# Reading an antibody interface, mutant by mutant

Our target is a ferric uptake regulator family protein from Acinetobacter: MYRFYLFEKALNILLELGYFILLNNEKQQQSIQQLIVDILDENLEGLAVDQLYIQLNLIKSCSLASVYRILSEMRRLGVVRKTEFARQKAVYTMSKQKLKCSVSDAYSNEVLPCSNQELIMDFEQLFDKYKNEFSGIDIVLYKK

Our starting binder is an antibody Fv: VH: QVQLVQSGAEVKKPGASVKVSCKASGYTPDIPLIHWVRQAPGQGLEYMGWIDPNSDITNYAQKFQGRVTMTRDTSISTVYMEVRRLRSDDTAVYYCATLTADDNVWGQGTLVTVSS VL: DIVMTQSPSSLSASVGDRVTITCRASQNIGKRLHWYQHEPGKAPKLLIYAASYLQGGVTSRFSGSGSGTDFTLTISTLQPEDFATYYCLQARSLILTFGGGTKVDIK

Structure prediction before any mutation:
Amino acid sequence: MYRFYLFEKALNILLELGYFILLNNEKQQQSIQQLIVDILDENLEGLAVDQLYIQLNLIKSCSLASVYRILSEMRRLGVVRKTEFARQKAVYTMSKQKLKCSVSDAYSNEVLPCSNQELIMDFEQLFDKYKNEFSGIDIVLYKK
Amino acid sequence: QVQLVQSGAEVKKPGASVKVSCKASGYTPDIPLIHWVRQAPGQGLEYMGWIDPNSDITNYAQKFQGRVTMTRDTSISTVYMEVRRLRSDDTAVYYCATLTADDNVWGQGTLVTVSS
Amino acid sequence: DIVMTQSPSSLSASVGDRVTITCRASQNIGKRLHWYQHEPGKAPKLLIYAASYLQGGVTSRFSGSGSGTDFTLTISTLQPEDFATYYCLQARSLILTFGGGTKVDIK
């Protein structure tokens, strides 16, 4: 009886310590995640990791390795999307941006938003048929 | 323990140049962005620009573009800020700093006096 | 460069007063604004980052609010050690800019 009571008390202390450590780490990561959200919301074309790293570090210190890790977690949770290109750095965007259309020019090494409104509307109509299955669509058009 | 140590005070004539050093110690693995800020007598804080010592990327405030150059020497963990074509209104205390939420470290300041 | 207009330029208040300092940006800066406290002879001290996040080690009587162009620093209960000049700093552009400062004098 007495020995079981001491064990239970020690277990509760350990759980409280573990909860405090987890809560503190979550709070720090959540503040960096919110800053990343704010930055990406202001950059709808997306940002490469090195661009995001600079903008973030004008606000709060975060190593490049930590930025990669946090983006990976945000991507796993569906908060951000990664868009790959043939000869340009990948960019990250917010997942709430359901349709993103980009034009990639391999010769100039530039990626620009698609400006063809009729084409964007056609993609939106097509995607609308599947919006209950998929959270978003990224389209990369390669310029001839 | 992290710290930024700046070079000593300087007296210059108008038209000359000044180069202030800022040695970063205790940073591992990488030195963060180093910002430069100045304060003229009786004035507020004035932002000058930043350098990323790891990539050598720099950005200068418009007022200083063309007159200020920031450089680095990674072998001694030091960044430099040079102001050319000094005027009397460049008299100020010049600070290097890390302006990040978790690393608010400032150098001790370098007084630059420009007088004829 | 983004211009930061800070007001008032100075104020006098008694210990225990609630103090409010404002900053207005010349364009939308989202929440990318810092608040600094600067005592003469000391290094500036970061109080609030990203408009509303309290820096570690800073007393909770300091708070920040706002987004876009209008921002507020509030000291809920002014203490004798709060006698200083306060600056906002925008970090929206790659070139940061300070506000003109607010000198807080204790009556």

Let's look at the site. The target presents a hydrophobic stretch of helix, with Ile54, Leu58 and Ile59, followed by a polar loop carrying Lys60 and Ser61. Antibody residues take the prefix H: for heavy or L: for light, target residues take none, and numbering is sequential along each chain.

At the outset, H:Leu33, H:Trp50 and L:Leu96 cover the patch formed by Ile54 and Leu58. CDR-H3 runs along Ile59, Lys60 and Ser61, while L:Arg32 and L:Arg92 both form salt bridges with Glu42.

Every structure and outcome here is computed, and none is measured. We compare each mutant with the template, meaning the best design so far.

## L:S93T

We begin with mutant L:S93T, and predicted target binding is diminished. This CDR-L3 serine only grazes Leu58, yet with threonine there is no reliable pose. The branched side chain may disturb the loop, but the contacts cannot tell us. We keep the starting design.

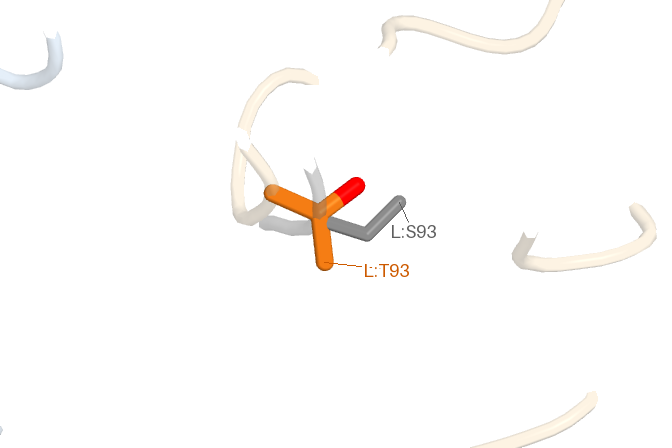
L:S93T, with no target residue near enough to draw; in these close-ups, old side chains are gray, new ones orange and target residues blue. Each close-up shows one of several predicted models, with close polar atoms joined by dashes; some don't hold up in repeat predictions, and the text doesn't count them.

## H:A101V/L:L94I

For H:A101V/L:L94I, predicted affinity stays about level with the template. In CDR-H3, valine keeps alanine's hydrogen bond to Ile59, as we might expect of a bond between backbones. In CDR-L3, isoleucine skims Ile54 and Leu58 just as leucine does. The pose shifts, gaining a hydrogen bond from H:Asp52 to Tyr53 but losing the one from H:Thr100 to Ser61. Neither mutation is kept.

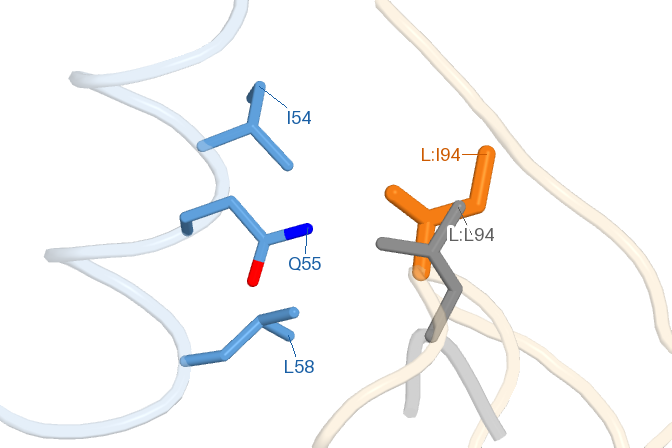
L:L94I with target residues Ile54, Gln55 and Leu58.

## L:L96I

L:L96I leaves the binder's predicted hold on the target looser. The original CDR-L3 leucine rests against Leu58, whereas the isoleucine mutant finds no convincing pose. These side chains are isomers, so the difference probably lies in shape: isoleucine branches closer to the backbone. Leucine stays.

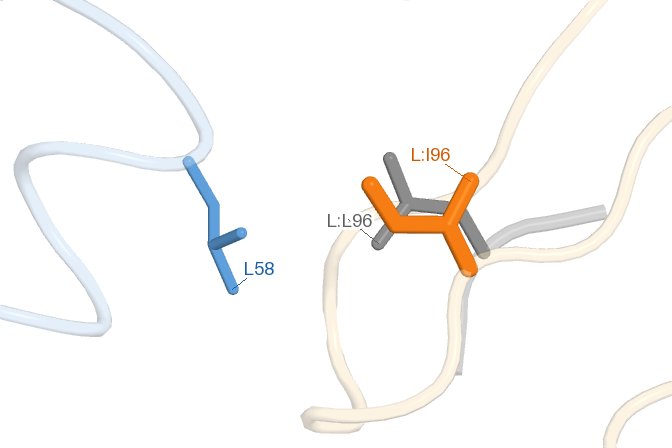
L:L96I beside target Leu58.

## H:P32Q

With H:P32Q in place, the binder is predicted to roughly match the template. Proline at this CDR-H1 position makes no consistent contact. Glutamine reaches Tyr53, Asn57 and Cys62, and hydrogen-bonds to the tyrosine. Notice that new contacts need not bring a gain, perhaps because polar groups must give up water to make them. The template is unchanged.

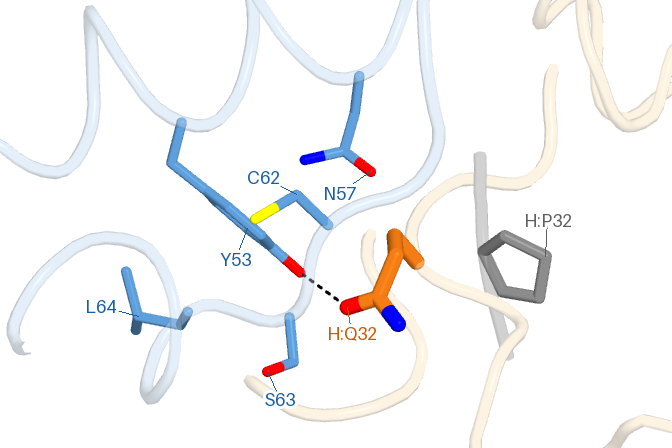
H:P32Q with target Tyr53, Asn57, Cys62, Ser63 and Leu64.

## L:I29L

In mutant L:I29L, computed target binding is essentially preserved. The CDR-L1 isoleucine just brushes Glu42, and leucine has no lasting contact at all. L:Arg92 also loses its packing against Glu42. These contacts seem to matter little, and we leave the mutation behind.

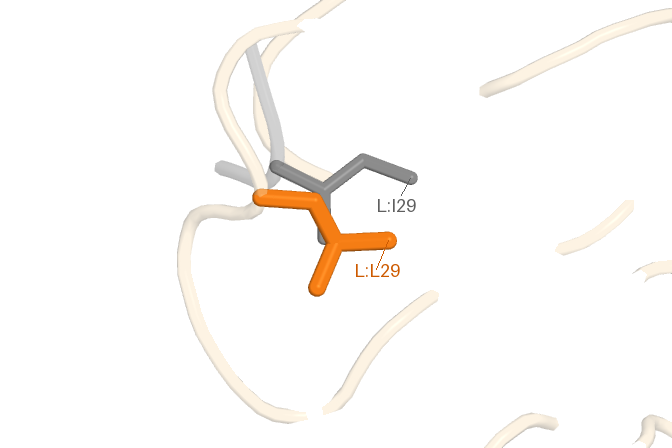
L:I29L, with no target residue close enough to be shown.

## H:P32Q/L:H34W

For H:P32Q/L:H34W, predicted affinity improves over the template. H:Gln32 now lies against Asn57, Ser61, Cys62 and Ser63, where proline had no steady partner. In CDR-L1, histidine hardly reaches Leu58 and Ile59, but tryptophan settles onto both, a natural use for its broad ring.

The pose shifts too. H:Asp52 hydrogen-bonds to Tyr53, and H:Thr100 trades its bond to Ser61 for one to the Asn57 backbone. Since glutamine alone made little difference, we can infer that tryptophan matters, either by itself or in partnership with it. This pair becomes our template.

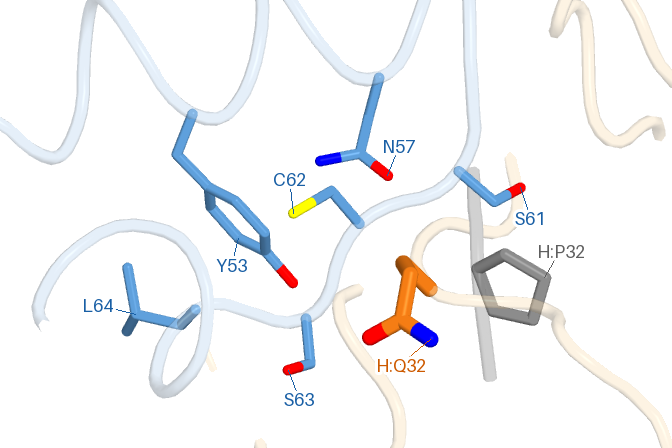
H:P32Q with target Tyr53, Asn57, Ser61, Cys62, Ser63 and Leu64.

## H:L33M/L:L96Q

H:L33M/L:L96Q loosens the modelled hold on the target. In CDR-H1, methionine keeps leucine's contacts with Ile54 and Asn57 but exchanges Tyr53 for Leu58. L:Gln96 hardly meets Leu58, where leucine had packed. The pose moves, and H:Gln32 loses Asn57, Cys62 and Ser63. A polar amide is a plausible misfit beside Leu58, though we cannot divide the blame. We drop both.

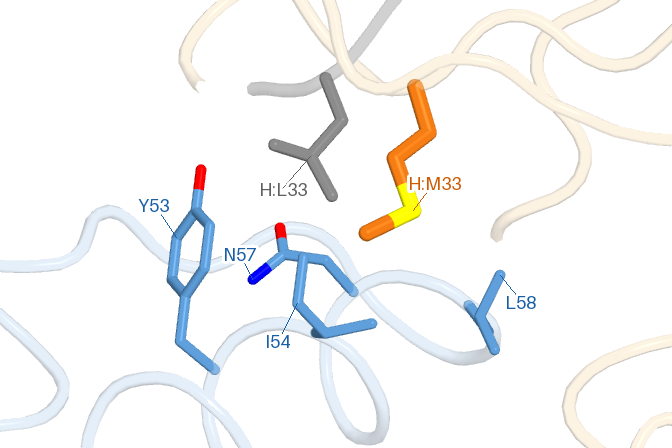
H:L33M with target Tyr53, Ile54, Asn57 and Leu58.

## H:D52T

With H:D52T, the binder is expected to perform about as well as the template. The CDR-H2 aspartate both packs against Tyr53 and hydrogen-bonds to it, while threonine makes only glancing contact. Meanwhile H:Gln32 picks up packing and a hydrogen bond with Tyr53, which may compensate. We retain aspartate, although it looks replaceable.

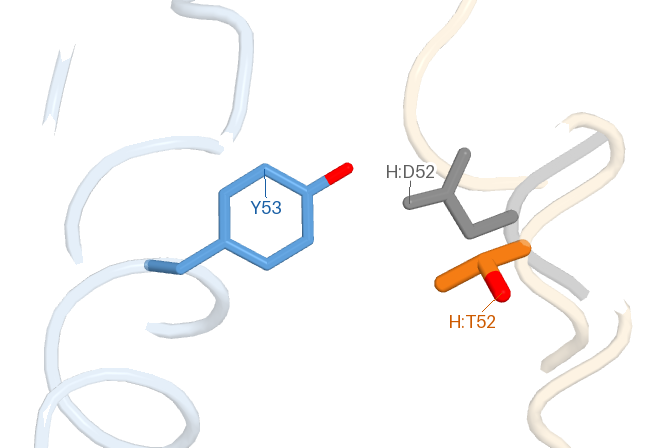
H:D52T next to target Tyr53.

## L:L96M

Mutant L:L96M shows diminished target binding in the prediction. Methionine still packs against Leu58, but hydrogen bonds disappear elsewhere, from H:Thr100 to the Asn57 backbone and between the backbones of H:Asp102 and Ile59. Taken with the isoleucine result, this suggests that being hydrophobic is not enough here. Leucine's particular shape may help seat the binder, and we keep it.

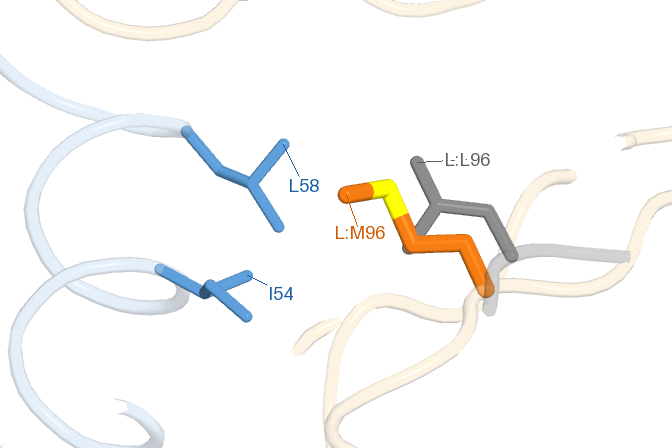
L:L96M with target Ile54 and Leu58.

## H:A101Y/H:D102W

For H:A101Y/H:D102W, predicted affinity falls far below the template's. Consider what these CDR-H3 residues do beforehand. H:Ala101 packs against Ile59 and makes a backbone hydrogen bond with Leu58. H:Asp102 makes one with Ile59 and forms a salt bridge with Lys60.

The double mutant yields no trustworthy pose. Two large rings may crowd this close approach of backbones, and the charge opposite Lys60 is gone as well. We discard the pair.

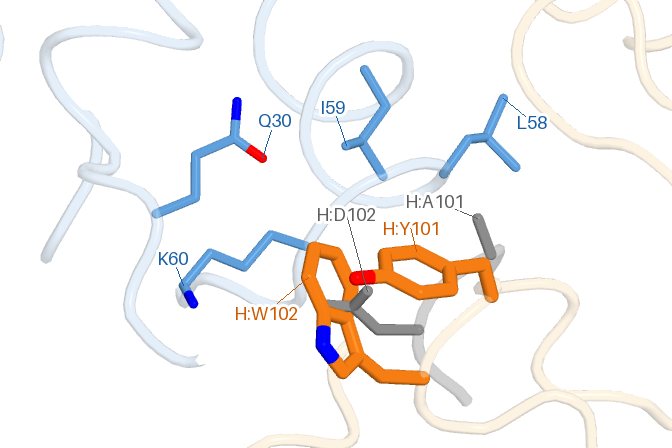
H:A101Y/H:D102W with target Gln30, Leu58, Ile59 and Lys60.

## L:R32Q

L:R32Q tightens the predicted hold on the target. This CDR-L1 arginine has a salt bridge with Glu42, and glutamine gives it up to lie against Gln55. Next door, L:Lys31 comes into contact with Glu42. A shorter, neutral side chain may fit better beside the helix, and an exposed salt bridge often contributes little. The mutation joins the template.

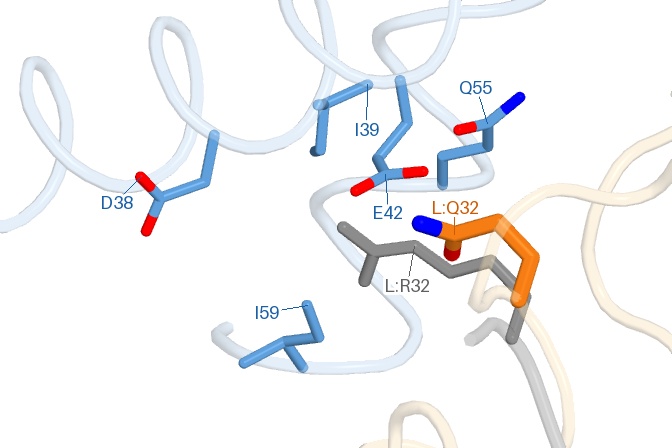
L:R32Q with target Asp38, Ile39, Glu42, Gln55 and Ile59.

## H:L33P/L:A91V

With H:L33P/L:A91V, the binder is predicted to underperform the template. Locally, little seems amiss. Proline retains leucine's contacts with Tyr53, Ile54 and Asn57, and in CDR-L3 valine packs against Leu58, which alanine scarcely reaches.

But H:Asp30 loses its hydrogen bond to Ser61, and H:Gln32 loses Asn57 and Cys62. Proline could be reshaping CDR-H1, or valine could be nudging the helix. Neither goes forward.

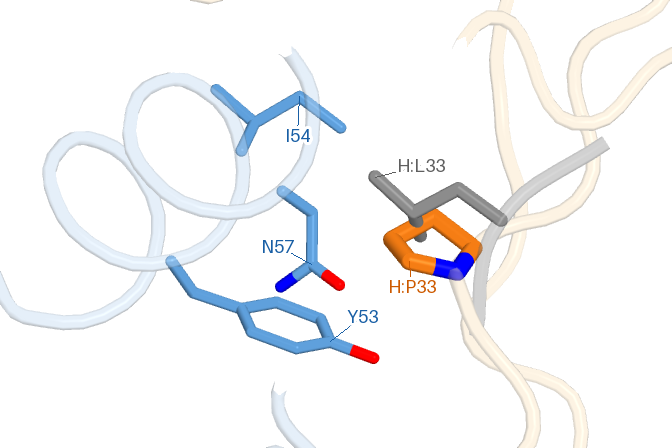
H:L33P with target Tyr53, Ile54 and Asn57.

## L:Y49F

In mutant L:Y49F, modelled target binding is about the same. This framework tyrosine sits at the edge of Ile59. Phenylalanine, lacking the hydroxyl, packs against both Ile59 and Tyr5, without a clear benefit. Either ring seems acceptable in this pose, and tyrosine remains.

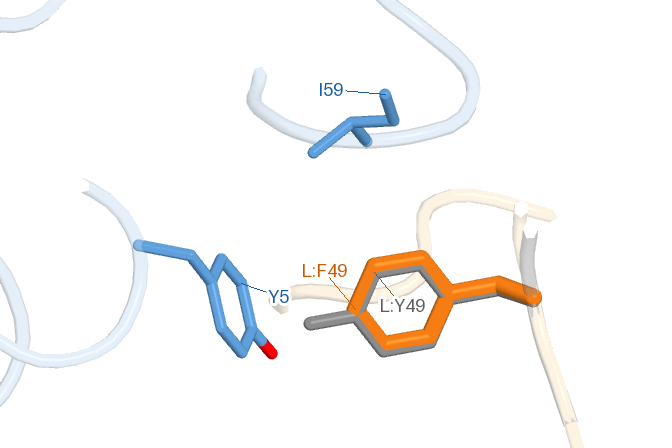
L:Y49F with target Tyr5 and Ile59, the old binder overlaid on the new pose.

## H:H35M

For H:H35M, computed affinity drops sharply against the template. The CDR-H1 histidine only lightly touches Ile54 and Leu58, and methionine makes no stable contact. Other residues gain packing on Leu58 and Ile59, but H:Asp30 loses its bond to Ser61, and H:Gln32 loses Asn57 and Cys62.

The histidine's own contacts do not explain so large an effect. This position typically lies near the junction of the heavy and light domains, so it may support the surrounding loops. We keep histidine.

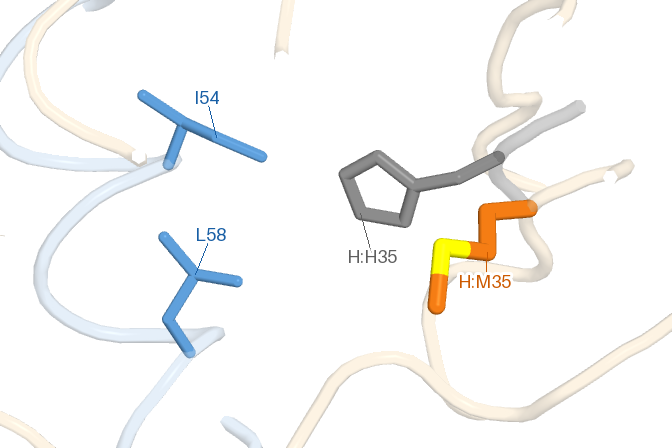
H:H35M with target Ile54 and Leu58.

## H:Q32D/L:W34K

H:Q32D/L:W34K leaves the predicted hold far looser. In the template, glutamine lies along Asn57 and the loop from Ser61 to Ser63, while tryptophan covers Leu58 and Ile59. With both replaced by charged residues, no dependable pose emerges. Burying lysine against hydrophobic side chains would be costly, but aspartate may contribute too. The template stands.

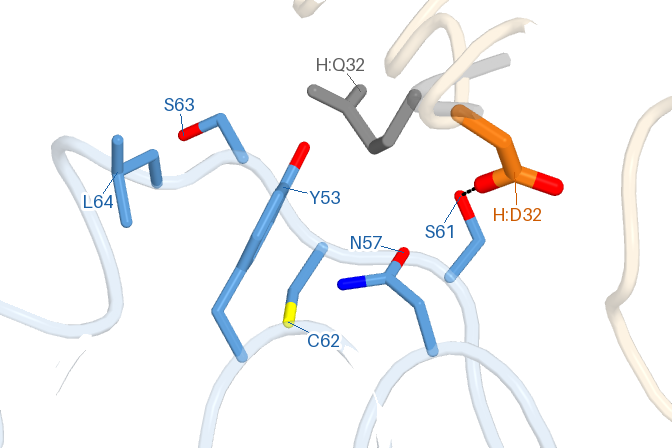
H:Q32D with target Tyr53, Asn57, Ser61, Cys62, Ser63 and Leu64.

## H:L99P

With H:L99P, the binder is predicted to outbind the template. Leucine at this CDR-H3 position just grazes Leu58, whereas proline packs against Asn57 and Lys60.

The pose changes with it. H:His35 now packs on Leu58 and hydrogen-bonds to the Asn57 backbone, and L:Gln32 bonds to Asn43. In exchange, H:Thr100 gives up its bond to Asn57 and its packing on Lys60, and H:Gln32 leaves Asn57. Proline restricts the backbone, so it may favor a loop shape that lets the helix sit better. We adopt it.

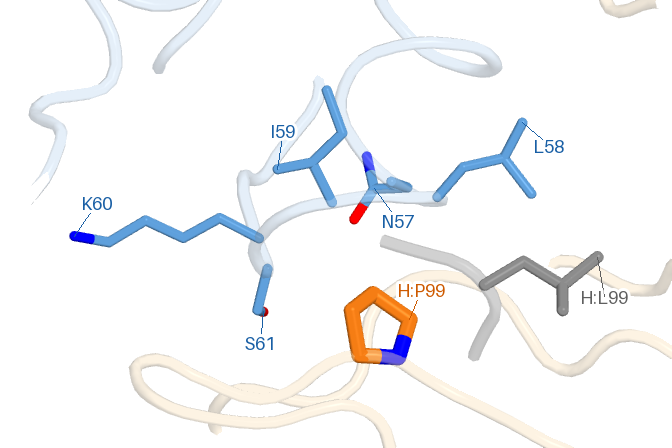
H:L99P with target Asn57, Leu58, Ile59, Lys60 and Ser61, the old binder superimposed on the new pose.

## H:Q32T/L:Y49N

In mutant H:Q32T/L:Y49N, predicted target binding is diminished. Threonine keeps glutamine's contacts with Cys62 and Ser63 and adds a hydrogen bond to Asn57. L:Tyr49, in the current template, spans Leu35, Asp38 and Ile59 and hydrogen-bonds to Asp38. Asparagine retains only Ile59. Losing the ring is the likelier cause, though the mutations are not separated. We keep neither.

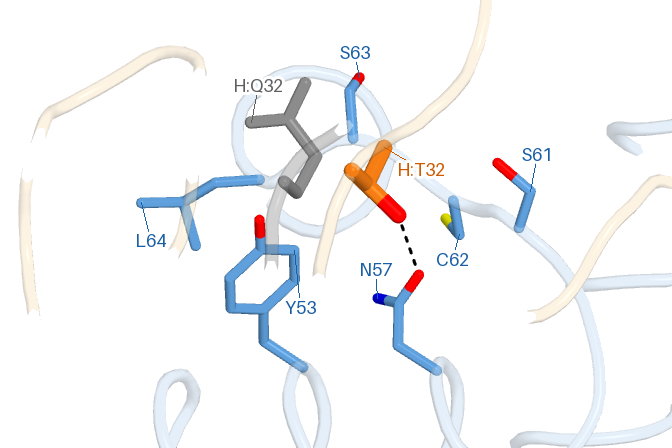
H:Q32T with target Tyr53, Asn57, Ser61, Cys62, Ser63 and Leu64.

## The design with H:P32Q/H:L99P/L:R32Q/L:H34W

Our best design carries these four mutations. It is predicted to bind far better than the start, and its interface is modelled with confidence.

Here is its sequence: VH: QVQLVQSGAEVKKPGASVKVSCKASGYTPDIQLIHWVRQAPGQGLEYMGWIDPNSDITNYAQKFQGRVTMTRDTSISTVYMEVRRLRSDDTAVYYCATPTADDNVWGQGTLVTVSS VL: DIVMTQSPSSLSASVGDRVTITCRASQNIGKQLWWYQHEPGKAPKLLIYAASYLQGGVTSRFSGSGSGTDFTLTISTLQPEDFATYYCLQARSLILTFGGGTKVDIK

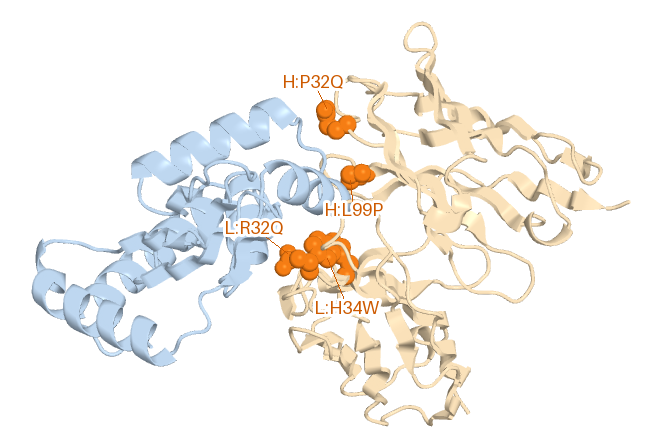
The whole final complex, with the target pale blue, the binder pale orange and side chains that differ from the start as orange spheres.

## What this target wants

The predictions favor a well-fitted hydrophobic cover for Ile54, Leu58 and Ile59. H:Leu33 and H:Trp50 meet Ile54, L:Trp34 spans Leu58 and Ile59, and L:Leu96 meets Leu58, where it outperforms both isoleucine and methionine. An aromatic ring at L:49 appears to suit Ile59, with tyrosine also reaching Asp38.

At the end of that helix, they favor histidine at H:35 and proline at H:99, both engaging Asn57, with H:Thr100 bonding backbone to backbone with Ser61. Around the rim, neutral glutamine at L:32 suits Gln55 and Asn43, and H:Gln32 lies along Cys62 and Ser63. L:Lys31 and L:Arg92 pair with Asp41 and Glu45, although neither is tested by mutation.

The predictions argue against the pair of bulky aromatics at H:101 and H:102, against charges introduced together at H:32 and L:34, and against methionine at H:35 or threonine at L:93. Those last two positions remind us that a residue making little contact may still be hard to replace.